Target, a UVR domain-containing protein from Eubacteriales: MRAKEKEDIRKRISAINTARIASFSAGGLPVKNMDEEKGFAVGQIRVLHREMKEAIKKEDYEGAALIRNTIQVWAKKLGEN

Starting antibody Fv: VH: QVQLVQSGAEVKKPGSSVKVSCKASGGDFFLDVISWVRQAPGQGLEWMGWIQILWDKTNYAQKFQGRVIITADESSNTAYMELNSLKSEDTAVYYCAKLRVSQFTPNANWNLISFAIWGQGTMVTVSS VL: DIVLTQTPLSLPVSLGDQASISCRSSQSLLDSKGNNGLHWYLQKPGQSPKLLIYKASNRFSGVPDRFSGSGSGTDFTLKISRVEAEDLGVYFCSQGDSSGTFTFGAGTKLELK

The site is a helical surface where the target's nonpolar I45, I71, A75 and L78 lie among polar and basic residues, including R46, H49, K53 and R68. The starting antibody meets it through the three CDRs of its heavy chain (HC) and framework residue HC E74, with no notable contact from the light chain (LC). Numbering is sequential along each chain, and residues without a chain label are the target's.

Every structure and outcome here is a model's prediction, not an experimental finding. Each step is built on and compared with the reference, the best design so far.

## Step 1: HC 28 and 105

HC D28→G removes a CDR-H1 salt bridge with R46, and HC T105→L replaces a CDR-H3 residue resting on A75 and K76. The variant's predicted affinity comes out far behind the starting design's. It has no reliable pose, and losing the charge pair is one plausible cause.

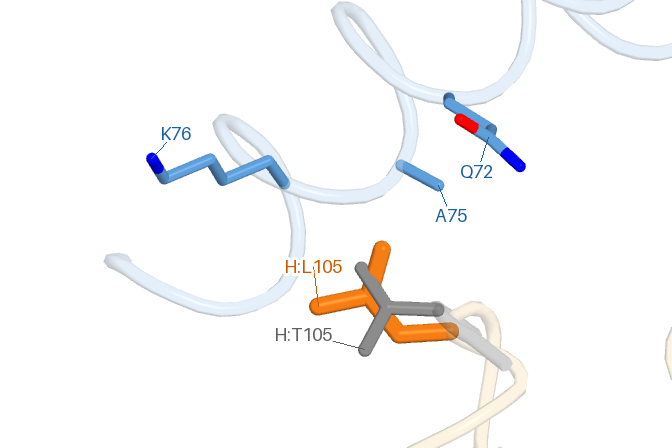
HC T105→L near Q72, A75 and K76, with the old side chain gray, the new one orange and target residues blue. The close-ups each come from a single predicted structure, whose polar contacts are dashed; only those that persist from model to model count as bonds in the text.

## Step 2: HC 54 and 104

HC L54→V shortens a CDR-H2 side chain lying against H49 and I71, while HC F104→S removes a CDR-H3 ring touching L78. The pair severely compromises predicted affinity. No convincing complex forms, perhaps because two hydrophobic contacts are cut back at once.

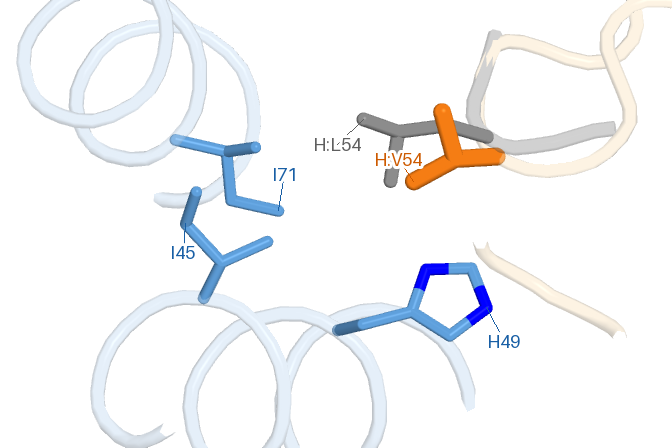
HC L54→V near I45, H49 and I71, with the variant laid onto the earlier pose.

## Step 3: HC 28 and 106

HC D28→E lengthens the acid paired with R46, and HC P106→E replaces a CDR-H3 proline that grazes Q72. Together they make predicted binding stronger, and both enter the reference. HC E28 keeps its salt bridge, while HC E106 adds one with R68 and a hydrogen bond to Q72. A second acid facing this basic surface is the likely benefit, though neither substitution is tested alone.

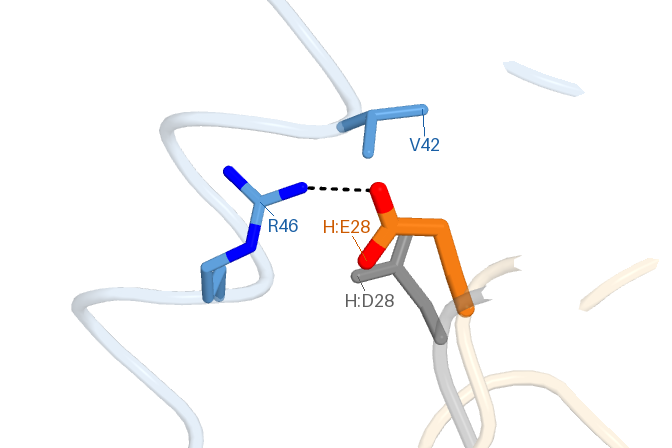
HC D28→E beside V42 and R46.

## Step 4: HC 30, 54, 105 and 106

HC F30→Q and HC L54→S put polar groups where nonpolar ones cover I45 and H49, plus R46 and I71 respectively. HC T105→V removes a hydroxyl near A75 and K76, and HC E106→L removes the partner of R68 and Q72. Predicted affinity falls far short of the reference. The pose becomes uncertain, probably because hydrophobic packing and a salt bridge are given up together.

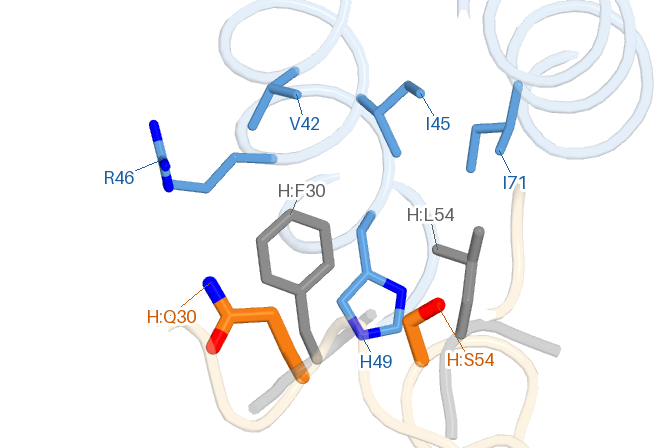
HC F30→Q and HC L54→S near V42, I45, R46, H49 and I71, overlaid on the earlier pose.

## Step 5: HC 32, 104, 108 and 113

HC F104→V shrinks the side chain now lying on A75 and L78. HC D32→F, HC A108→I and HC I113→A change residues with no steady target contact. The set greatly boosts predicted affinity, and all four are carried forward.

HC V104 touches A75, L78 and also N81, which HC F32 brushes. HC I108 and HC A113 stay off the target. Unchanged residues now engage the target's terminal loop: HC R100 forms a salt bridge with E80, and the backbones of HC L31 and HC V101 hydrogen-bond to N81. The smaller valine may leave room for this loop to settle, but the credit belongs to the set.

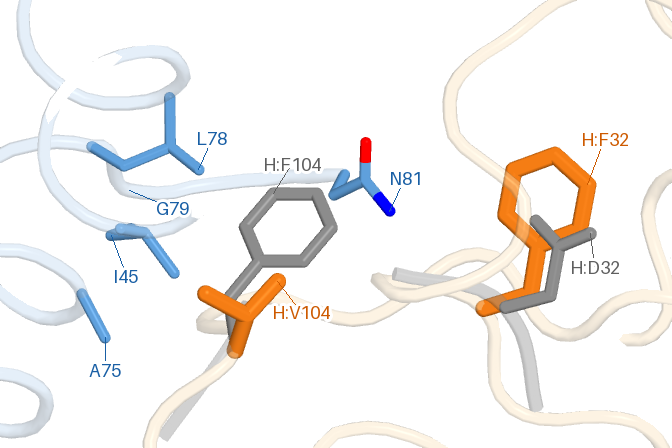
HC F104→V and HC D32→F among I45, A75, L78, G79 and N81.

## Step 6: HC 98 and 104

HC K98→E reverses a CDR-H3 charge that just reaches N81, and HC V104→T adds polarity against A75, L78 and N81. This makes predicted binding much weaker. HC E98 has no steady contact, HC T104 only skims I45, A75 and L78, and the three loop bonds from step 5 disappear. Threonine has nearly valine's shape, so its hydroxyl may suit this patch poorly. The new acid could also repel E80.

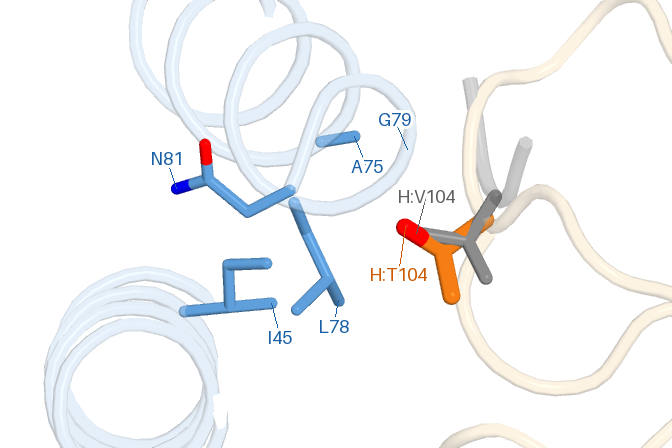
HC V104→T among I45, A75, L78, G79 and N81.

## Step 7: HC 30, 31, 102 and 103

HC F30→Q replaces the ring on I45, R46 and H49, and HC L31→Y enlarges a residue that touches V42 and bonds to N81. HC S102→E alters a backbone partner of E80, and HC Q103→Y a residue grazing K76, G79 and E80. In predicted affinity, the variant trails the reference by a wide margin. No dependable pose emerges, though the lost ring and an acid beside E80 are both suspects.

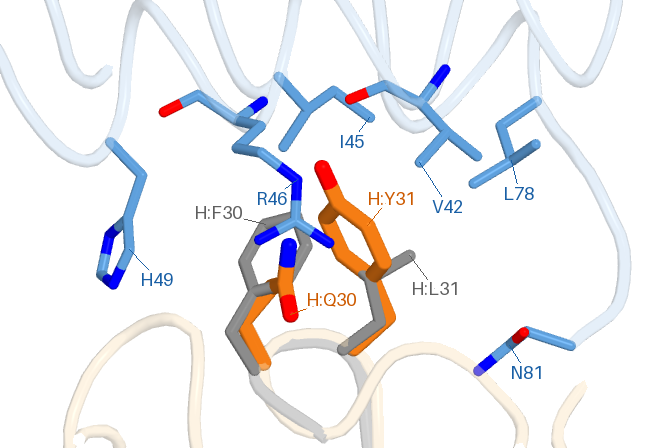
HC L31→Y and HC F30→Q near V42, I45, R46, H49, L78 and N81, overlaid on the earlier pose.

## Step 8: HC 33, 104, 107 and 108

HC V104→F restores the ring where valine meets A75, L78 and N81. HC V33→T, HC N107→D and HC I108→A alter residues lacking steady contacts. The combination compromises predicted affinity. HC F104 makes a backbone hydrogen bond with A75 and touches A75, L78, G79 and E80, while the other three stay clear. However, N81 loses its bond to HC L31 and its packing with HC V101, suggesting that the ring displaces the chain's end.

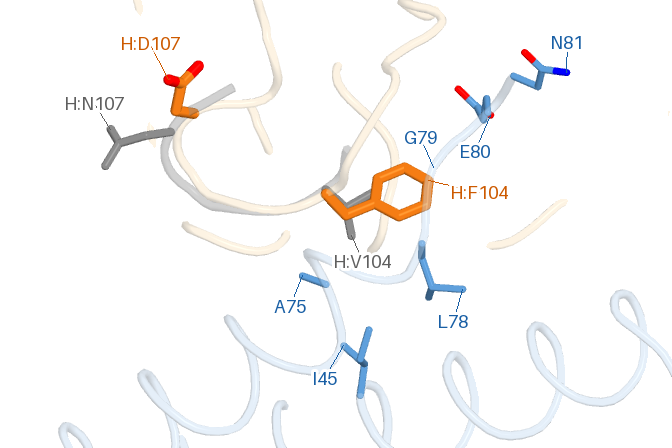
HC V104→F and HC N107→D, shown with I45, A75, L78, G79, E80 and N81.

## Step 9: HC 101 and 104

HC V101→T changes a residue that rests on N81 and bonds to its backbone. HC V104→I adds one carbon against A75, L78 and N81. Predicted binding becomes weaker. HC I104 keeps the same partners, and HC T101 keeps the backbone bond but trades packing for another hydrogen bond. The contacts do not clearly explain the loss, although that bond may merely replace one to water.

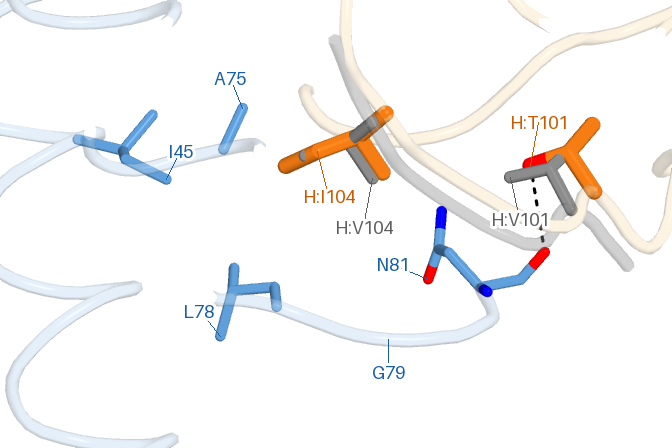
HC V104→I and HC V101→T near I45, A75, L78, G79 and N81.

## Step 10: HC 31 and 100

HC L31→S trims the residue contacting V42 and N81, and HC R100→G removes the salt bridge with E80. Predicted affinity comes out far below the reference. The variant finds no well-defined pose, plausibly because both residues help hold the terminal loop.

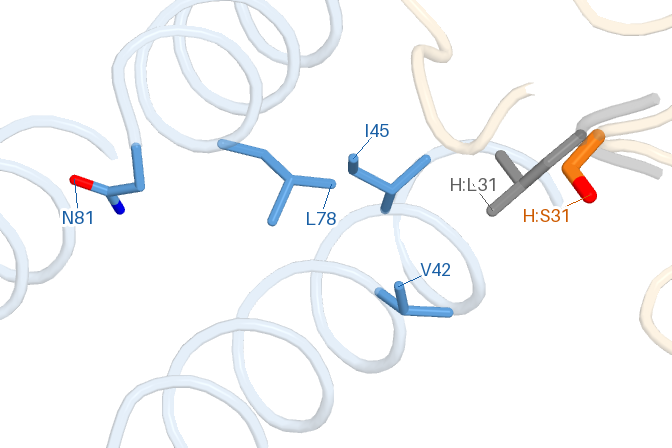
HC L31→S near V42, I45, L78 and N81.

## Step 11: HC 104 and 113

HC V104→F again puts a ring by A75, L78 and N81, and HC A113→I restores a starting residue away from the target. The pair reduces predicted affinity. HC F104 touches A75 and L78 but not N81, HC I113 makes no steady contact, and the three loop bonds from step 5 are lost. With step 8, this points to valine as the better fit, since the two variants share only the phenylalanine substitution.

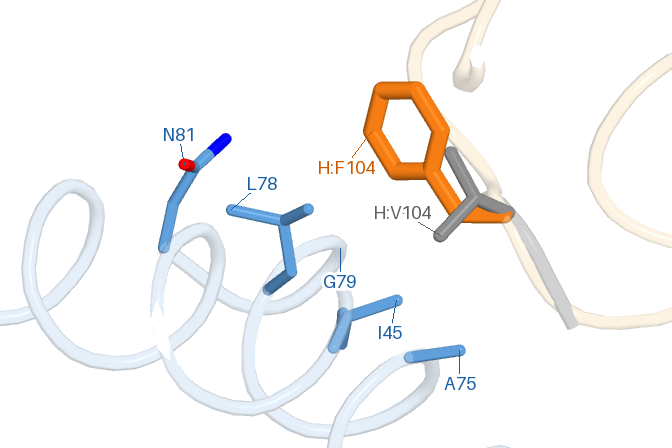
HC V104→F among I45, A75, L78, G79 and N81.

## Step 12: HC 30 and 31

HC F30→N replaces the ring over I45, R46 and H49, and HC L31→E charges the residue contacting V42 and N81. They make predicted binding far weaker. No trustworthy pose remains, probably because polar side chains cover V42 and I45 poorly and are costly to bury.

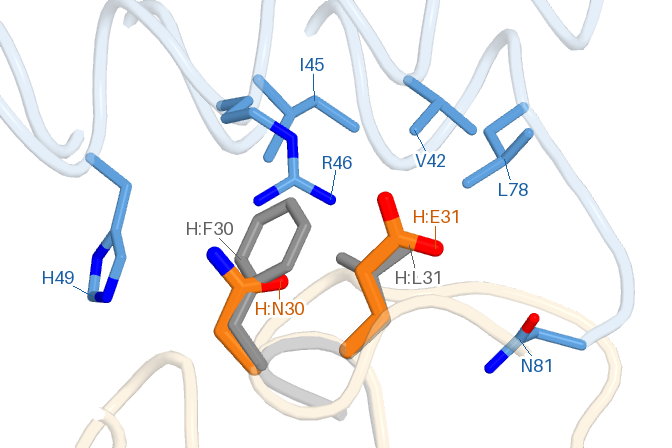
HC F30→N and HC L31→E near V42, I45, R46, H49, L78 and N81, overlaid on the earlier pose.

## Step 13: HC 28, 30, 54 and 101

HC E28→L removes the acid by V42 and R46, and HC V101→A trims a contact with N81. HC F30→W and HC L54→F enlarge the two residues sharing I45 and H49. The variant's predicted affinity lands far behind the reference. Its placement is unresolved, so the cause is unclear, but two larger rings may crowd the patch while R46 loses its partner.

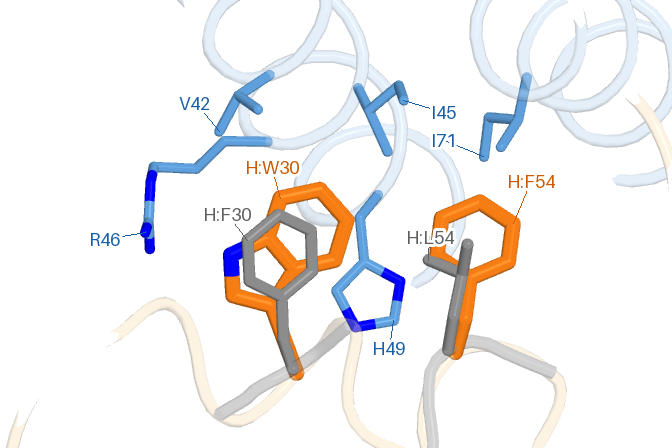
HC L54→F and HC F30→W near V42, I45, R46, H49 and I71, overlaid on the earlier pose.

## Step 14: HC 28 and 54

HC E28→P replaces the acid that touches V42 and pairs with R46. HC L54→V shortens the side chain spanning I45, H49 and I71. The pair lowers predicted affinity. HC P28 only grazes V42 and R46, HC V54 keeps just H49, and HC T105 slips off K76. Both charge and reach probably matter, although the surviving pose shows that valine at HC 54 need not undo the modelled complex.

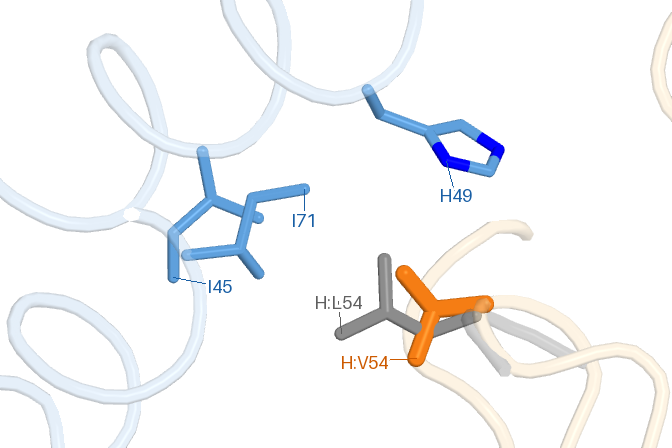
HC L54→V beside I45, H49 and I71.

## Step 15: HC 99 and 103

HC L99→E charges a CDR-H3 residue that brushes N81, and HC Q103→K charges one skimming K76, G79 and E80. This makes predicted binding much weaker. HC K103 pairs with E80 and HC W55 gains M52, but HC E99 has no steady contact. The HC R100 salt bridge, the HC L31 bond to N81 and the HC L54 contact with I45 all go. The lysine may compete for E80, so a new salt bridge need not be a net gain.

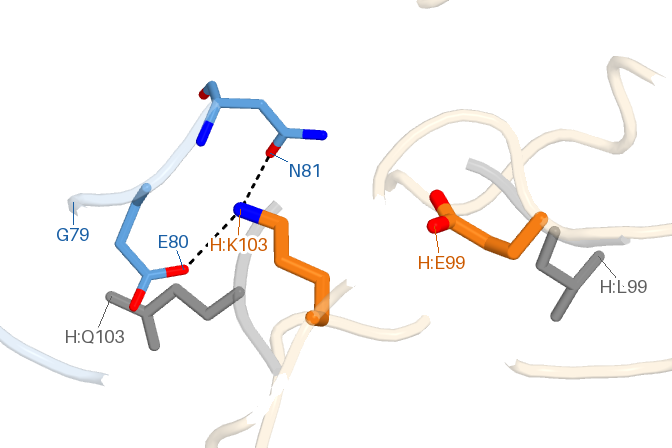
HC Q103→K and HC L99→E near G79, E80 and N81, with the old binder laid onto the new pose.

## Step 16: HC 30 and 54

HC F30→N replaces the ring on I45, R46 and H49, and HC L54→I moves the branch of the side chain on I45, H49 and I71. Predicted affinity comes out far behind the reference. Both new residues keep only H49. HC L31 picks up I45, but HC V101 loses its packing on N81 and HC V104 loses L78. Poorer filling of the central patch appears to loosen CDR-H3 as well.

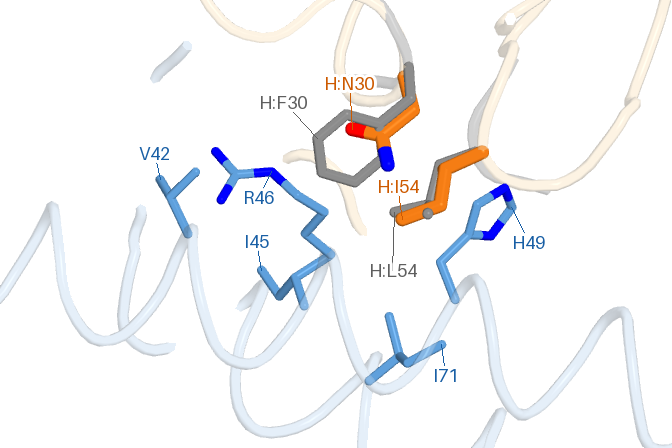
HC L54→I and HC F30→N near V42, I45, R46, H49 and I71.

## What the predictions favor

The best design is the one from step 5, carrying HC D28→E, D32→F, F104→V, P106→E, A108→I and I113→A. It is predicted to bind far better than the start, with moderate confidence in the modelled interface.

Its sequence: VH: QVQLVQSGAEVKKPGSSVKVSCKASGGEFFLFVISWVRQAPGQGLEWMGWIQILWDKTNYAQKFQGRVIITADESSNTAYMELNSLKSEDTAVYYCAKLRVSQVTENINWNLASFAIWGQGTMVTVSS VL: DIVLTQTPLSLPVSLGDQASISCRSSQSLLDSKGNNGLHWYLQKPGQSPKLLIYKASNRFSGVPDRFSGSGSGTDFTLKISRVEAEDLGVYFCSQGDSSGTFTFGAGTKLELK

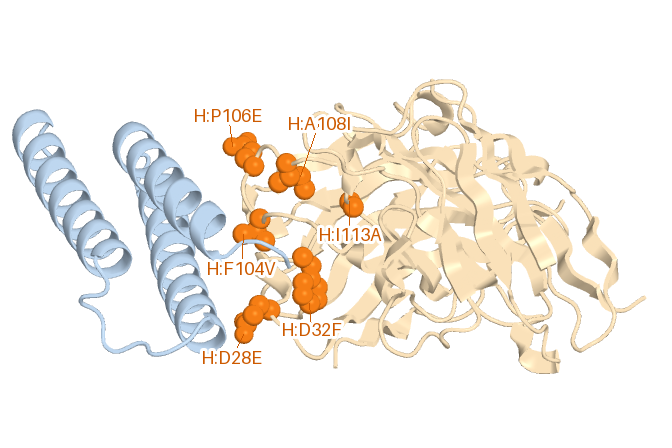
The whole final complex, with the target pale blue, the binder pale orange and side chains that differ from the start as orange spheres.

The predictions favor a well-fitted hydrophobic center, with HC F30 and HC L54 over I45 and H49, HC L31 on V42, and HC W55, never varied, along R68, I71 and Q72. Around it they favor acids facing the target's bases: HC E28 for R46, HC E74 for K53 and HC E106 for R68.

They also favor holding the terminal loop, through compact, nonpolar HC V104 against A75, L78 and N81, HC R100 paired with E80, and backbone hydrogen bonds from HC L31, HC V101 and HC S102. N81 ends the sequence shown, so this loop could behave differently in a longer protein.

Since substitutions always come in groups, the cautions for single positions are inferences. The predictions argue against polar or reshaped side chains at HC 30, 31 and 54, losing the acid at HC 28, bulk or polarity at HC 104, and new acids in CDR-H3 near E80 and N81.